# Minibinder mutations against bacterial carbon storage regulator

Target, carbon storage regulator from bacteria: MQNTDKIKVVTESGQSLEVLVTSISAEAIWVLIGEGPHSSKCKLEPTRNGLAYAGSIMGREIIYQRSVKNVREELAQKGQGGASHRWKR

Starting minibinder: MSEIEERMLAEFRKYFPGFSRRVFRELIRFLRREARRLSEKELKKRFLDEYFKYKPFSTEKAASEHFKVMLMLYRKYLSN

In silico complex, binder last:
Amino acid sequence: MQNTDKIKVVTESGQSLEVLVTSISAEAIWVLIGEGPHSSKCKLEPTRNGLAYAGSIMGREIIYQRSVKNVREELAQKGQGGASHRWKR
Amino acid sequence: MSEIEERMLAEFRKYFPGFSRRVFRELIRFLRREARRLSEKELKKRFLDEYFKYKPFSTEKAASEHFKVMLMLYRKYLSN
């Protein structure tokens, strides 16, 4: 996974953190939280309103504020042109 | 919140650390109004609608998990 595959998520308290994206589809975004051997994998799923992806780690909600529509549009463009996702650029 | 509701929040936060005190208070107020008047199925539906007013960027899975634990605590401490 390249270092440029990081996204910002926010916690319920409003704190922002960078997490590493390990895979992405319209239905799920998998992220890695923390560094080294004790990092945790977390699944982010579409929120009810479709405007974000959300998951939890140790009972704490984290939110990636990007709509399902925008993710689908980006994936469709990437599927035509290449394997690398450029949502980080 | 009452002393009992503070204890309920402390127990709730063992499952969901950092859950908002204000949102918890509002959802417990909702349960106090509706839990004895509705079937659990109808209560869950109405709870989720109320829940998403306070947490619009949540999932139905998370809302359902919060409902289950919050209803359990309501029944343990406030329902008799």

Every structure and outcome here is a computational prediction, and none has been tested in the laboratory.

## The loops around binder positions 57 and 16

Trial 1 changes F to N at position 57, and the modelled interface deteriorates sharply relative to the starting design. Binder F57 sits in the loop between helices 3 and 4 and rests against target L51, A52 and I63. With N there, the binder has no reliable placement on the target. A small polar amide is probably a poor substitute for an aromatic ring on this hydrophobic patch.

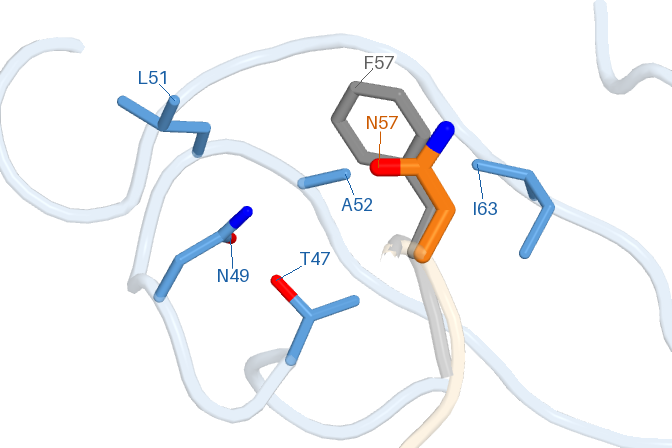
F to N at binder position 57 near target L51, A52 and I63, with the old side chain in gray, the new one in orange and target residues in blue. Dashes in these pictures mark polar contacts in a single prediction; some don't hold up in repeat predictions, and the text doesn't count them.

Trial 2 puts V in place of F at position 57 and is predicted to diminish binding greatly. The ring's contacts with target L51, A52 and I63 again give way to an uncertain model. Since V is nonpolar, hydrophobicity alone seems insufficient, and the patch may need the reach and broad face of F.

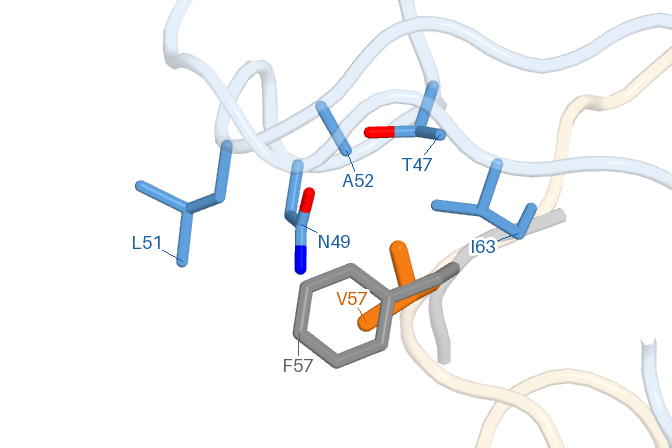
F to V at binder position 57, with target L51, A52 and I63.

Trial 3 combines K to H at position 55 with P to H at position 56. The modelled interface deteriorates severely. In the same loop, binder K55 forms salt bridges with target E12 and E61, while the backbone of P56 hydrogen bonds to target N49. The variant has no dependable binding geometry. H is shorter than K and mostly uncharged, and removing P may loosen the loop, but these effects cannot be separated.

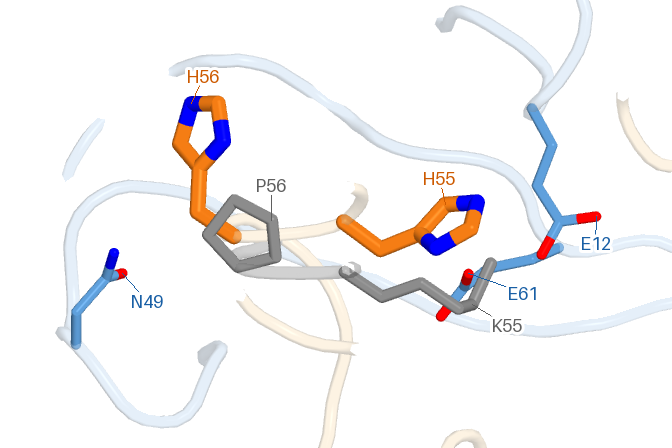
K to H at binder position 55 and P to H at 56, with target E12, N49 and E61.

In trial 4, F to L at position 16 is predicted to diminish binding. Binder F16, in the loop after helix 1, only grazes target G59, yet the L variant does not dock convincingly. So light a contact hardly explains the loss. The ring may help support the binder's own loop.

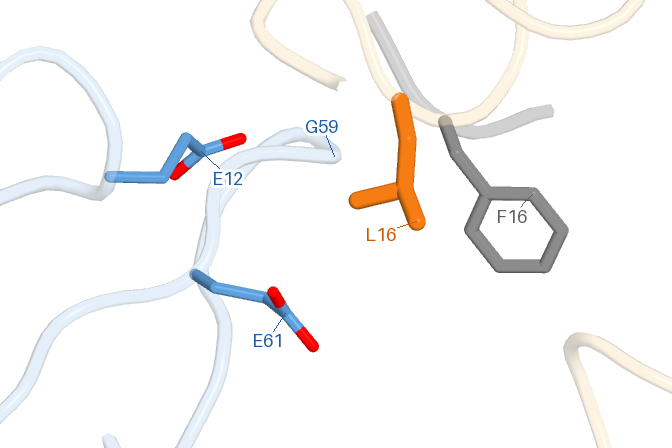
F to L at binder position 16, with target E12, G59 and E61.

Trial 5 pairs E to K at position 26 with F to N at position 57, and the modelled interface deteriorates. Binder E26, on helix 2, has no lasting contact with the target, whereas F57 covers the hydrophobic patch. The drop is smaller than with N57 alone, but both models are too uncertain to show a useful role for K26. The starting design remains the running best.

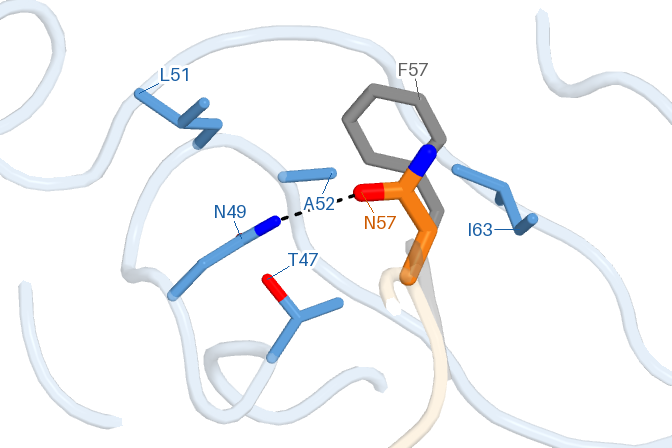
F to N at binder position 57, with target N49, L51, A52 and I63.

## Helix 4 and positions away from the target

With A to L at position 62 in trial 6, the modelled interface improves. Binder A62, on helix 4, scarcely reaches target E61, while L62 lies against both G55 and E61. Target G55 has no side chain, so the longer L plausibly fills space above the strand that A leaves empty. A backbone hydrogen bond also appears between binder S20 and target E12. L62 is carried forward in the new running best.

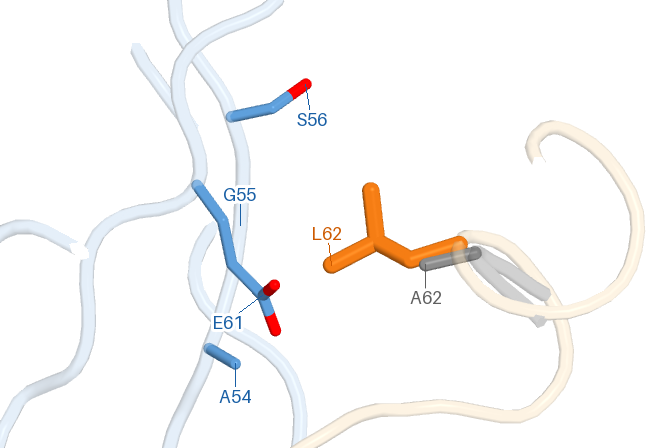
A to L at binder position 62, with target A54, G55, S56 and E61.

Trial 7, L to K at position 62, is predicted to diminish binding substantially. The fit of binder L62 against target G55 and E61 is replaced by an unreliable model. Although E61 is acidic, this position appears to suit nonpolar packing, and a charged group could be costly to bury here.

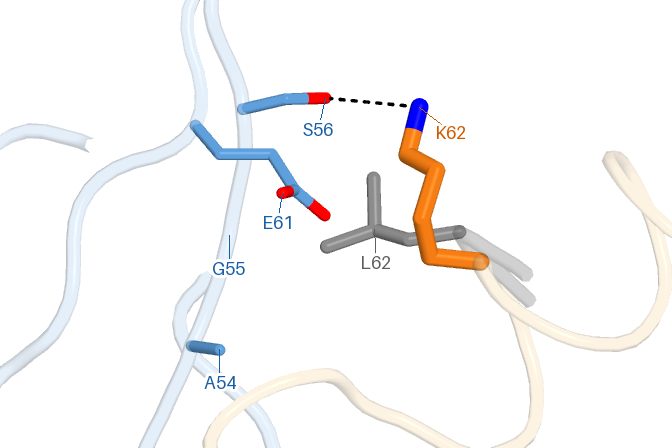
L to K at binder position 62, with target G55 and E61.

Trial 8 makes the mutation R to K at position 7, leaving the modelled interface essentially unchanged. Neither side chain on binder helix 1 makes steady contact with the target, and both are positive. The running best keeps R7.

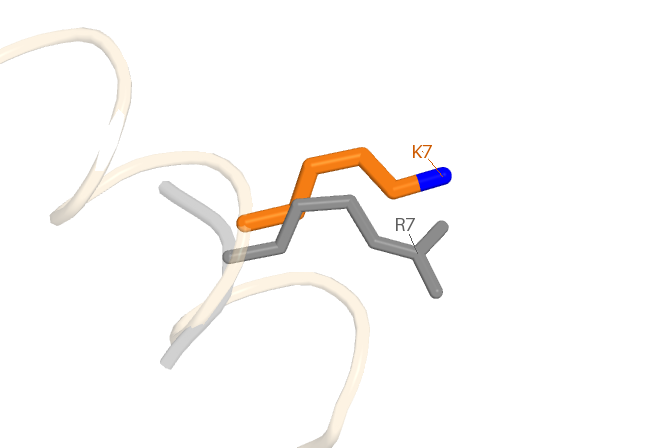
R to K at binder position 7, with no target residue close enough to draw.

The modelled interface deteriorates in trial 9, which changes L to F at position 62. Binder L62 fits against target G55 and E61, but the F variant finds no convincing position. Both residues are hydrophobic, so shape is the likely problem: a rigid ring may be too bulky between the helix and the target strand.

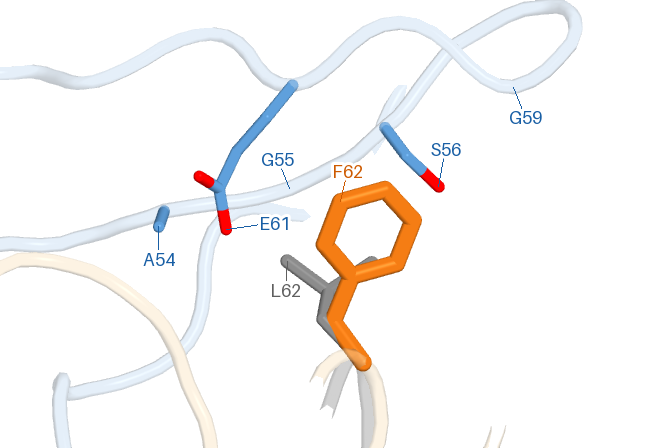
L to F at binder position 62, with target A54, G55 and E61.

Trial 10 joins E to L at position 60 with L to F at position 62 and is predicted to diminish binding heavily. Binder E60, at the start of helix 4, forms a salt bridge with target R48 that L cannot make. The complex is again poorly defined. The loss exceeds that from F62 alone, which suggests that the acidic side chain contributes, at least in this background.

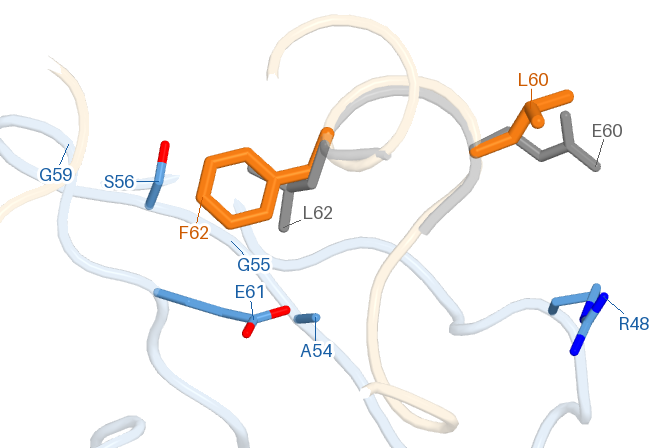
E to L at binder position 60 and L to F at 62, with target R48, G55 and E61.

Trial 11 introduces T to P at position 59 and L to N at position 62. Here the modelled interface deteriorates greatly. Binder T59, just before helix 4, brushes target E45, P46, T47 and A54, and L62 lies on G55 and E61. No trustworthy arrangement emerges for the variant. P could distort the entry to the helix and N offers less nonpolar surface than L, so either may be responsible.

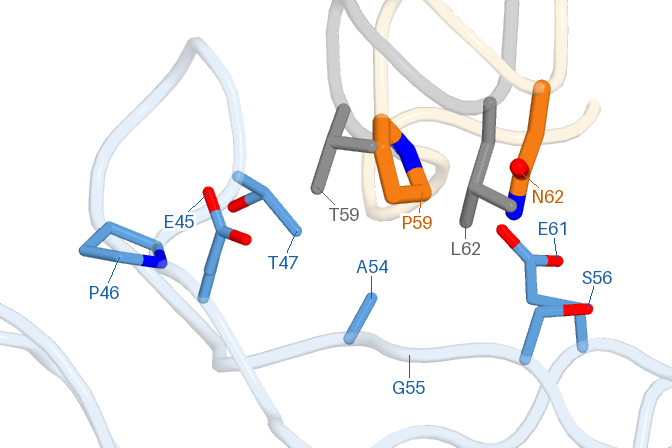
T to P at binder position 59 and L to N at 62, with target E45, P46, T47, A54, G55 and E61.

E to R at position 42, in trial 12, is predicted to leave binding about the same. This site on binder helix 3 has no persistent target contact with either residue, which probably explains why it tolerates a charge reversal. The mutation is not retained.

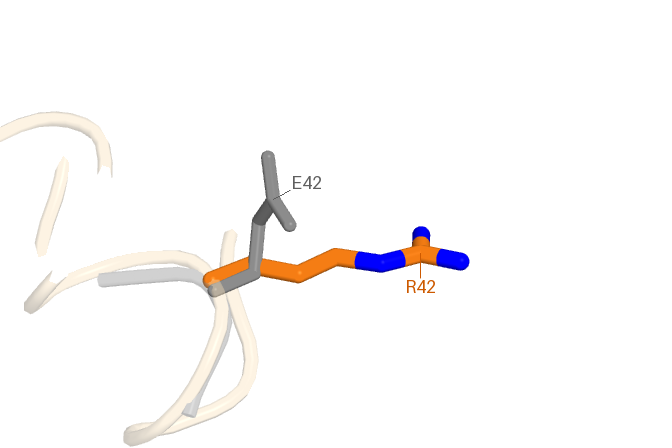
E to R at binder position 42, with no target residue near enough to show.

Trial 13 changes F to V at position 16 and E to H at position 60, and the modelled interface deteriorates markedly. Beforehand, binder F16 lightly touches target G59 and binder E60 pairs with target R48. Afterwards, the binder's placement is uncertain. Losing the ring and losing the negative charge are both plausible causes, in line with trials 4 and 10, but neither is isolated here.

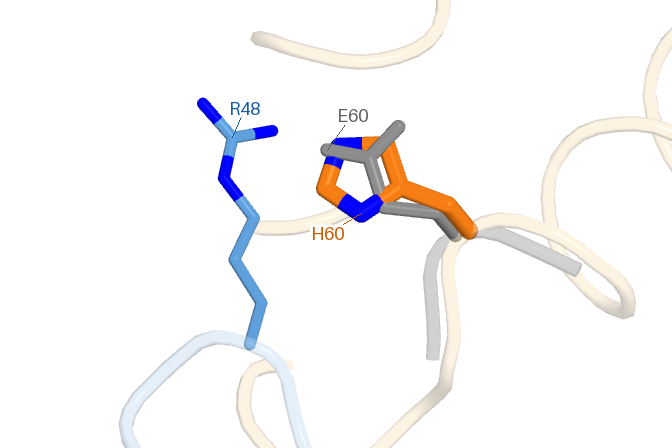
E to H at binder position 60 beside target R48, with the variant laid onto the earlier design's pose.

## Around target E61 and E12

Trial 14 changes H to K at position 66 and is predicted to boost binding greatly. Binder H66, further along helix 4, makes only glancing contact with target E61, whereas K66 forms a salt bridge with it. Greater length and a dependable positive charge probably suit this acidic partner.

The surrounding contacts shift too. Binder Y51 gains a hydrogen bond to target E61, and binder L62 extends its packing to target A54. This model loses the hydrogen bond from binder S20 to target E12, along with the salt bridges from binder K55 to target E61 and binder E60 to target R48. The running best now carries L62 and K66.

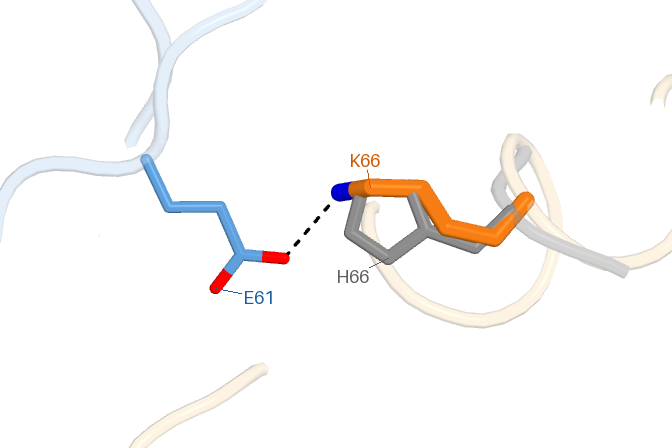
H to K at binder position 66, with target E61.

Trial 15 combines G to L at position 18 with L to F at position 48, and the modelled interface improves. Binder G18, in the loop after helix 1, has no steady target contact, while L18 nestles against target E12 and R60, presumably along the nonpolar parts of their side chains. Binder position 48, on helix 3, only skims target R48 with either residue. The new packing makes L18 the more visible explanation, but neither mutation is tested alone. Both join the running best.

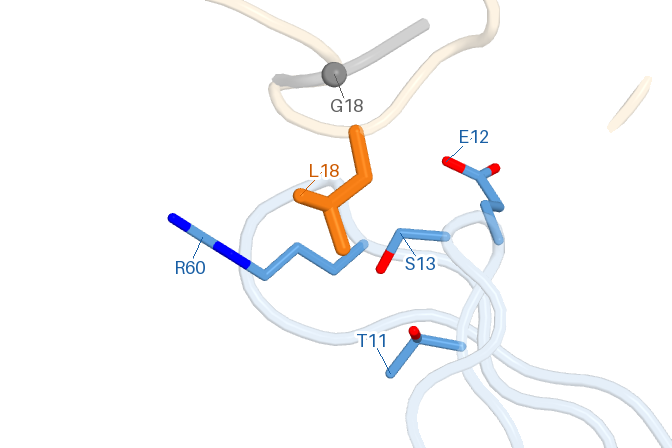
G to L at binder position 18, with target T11, E12, S13 and R60.

Trial 16 reverses an earlier mutation with K to H at position 66, and the modelled interface deteriorates sharply. Binder H66 still touches and hydrogen bonds to target E61, but the salt bridge is gone. Binder Y51 also loses its hydrogen bond to E61, and binder L62 comes away from target A54 and G55. This suggests that K66 helps seat the neighboring residues as well as supplying charge.

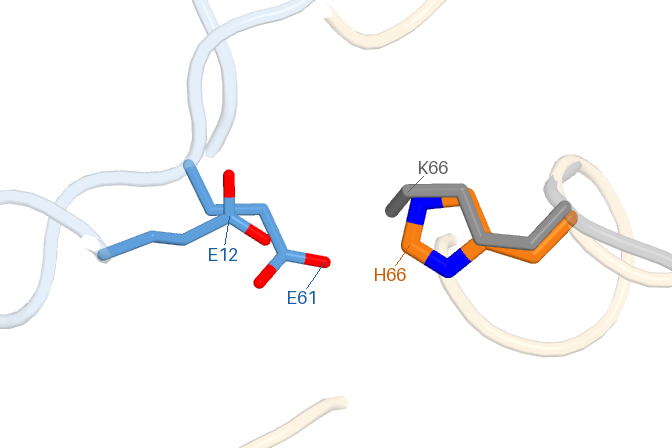
K to H at binder position 66, with target E12 and E61.

Trial 17 makes two mutations, K to L at position 55 and L to W at position 62, which together are predicted to diminish binding severely. In the running best, binder K55 pairs with both target E12 and E61, and binder L62 covers target A54, G55 and E61. The variant cannot be placed with confidence. L55 removes a charge and W62 brings a ring even larger than F, though their separate costs are unknown.

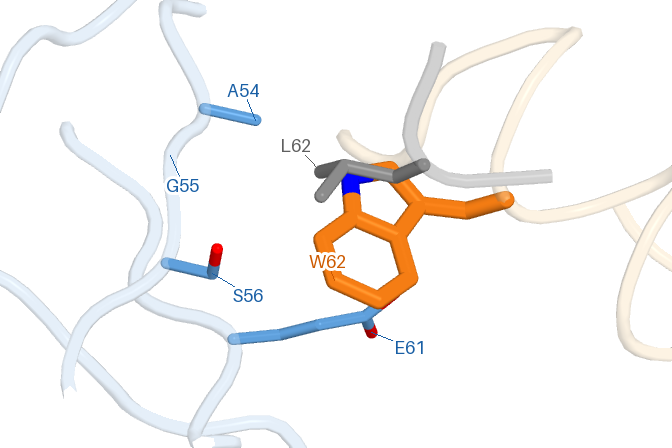
L to W at binder position 62, with target A54, G55, S56 and E61.

In trial 18, K to Q at position 66 causes the modelled interface to deteriorate greatly. Binder Q66 could donate a hydrogen bond but cannot reproduce the salt bridge to target E61, and the model settles on no clear arrangement. Together with the H variant, this points to a need for positive charge rather than polarity alone.

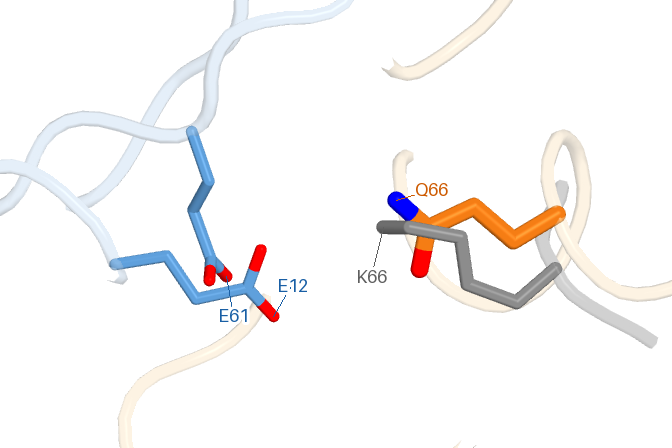
K to Q at binder position 66, with target E12 and E61.

## The complete interface

The best design overall comes from trial 15. It carries G to L at position 18, L to F at 48, A to L at 62 and H to K at 66. Its interface is modelled with confidence, and it is predicted to bind far better than the starting design.

Final minibinder: MSEIEERMLAEFRKYFPLFSRRVFRELIRFLRREARRLSEKELKKRFFDEYFKYKPFSTEKLASEKFKVMLMLYRKYLSN

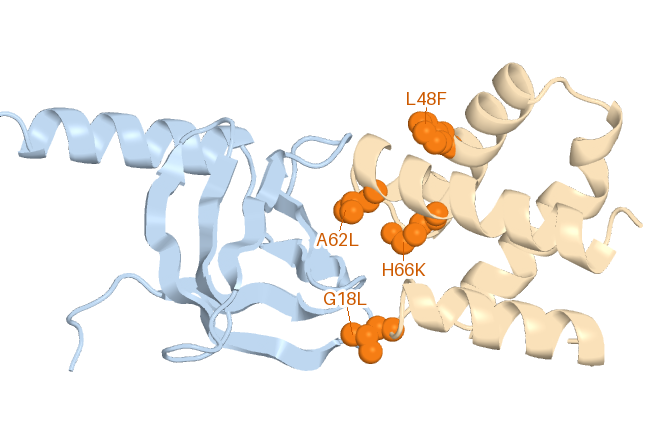
The final complex, with the target in pale blue, the binder in pale orange and the side chains that differ from the start as orange spheres.

The predictions favor a large aromatic residue at binder position 57, where F ends up against target N49, L51 and I63, and a medium-sized aliphatic one at 62, where L covers target A54, G55 and E61. Binder F16, P17 and L18 add packing across target G59, R60 and E12, although the benefit of L18 is seen only together with F48.

They also favor complementary charges, most clearly binder K66 opposite target E61. In the final model, binder K55 pairs with target E12 and E61, and binder E60 with target R48. Both are worth preserving, though they are only mutated alongside other positions. Binder Y51 hydrogen bonds to target E61, binder F52 leans on target R48, and the backbone at binder P56 and S58 hydrogen bonds to target N49 and R48, respectively.

The substitutions that the predictions disfavor are smaller or polar residues at binder position 57, charged or aromatic ones at 62, neutral ones at 66, and loss of the ring at 16. The mutations tried at positions 7 and 42, away from the target, offer no predicted gain.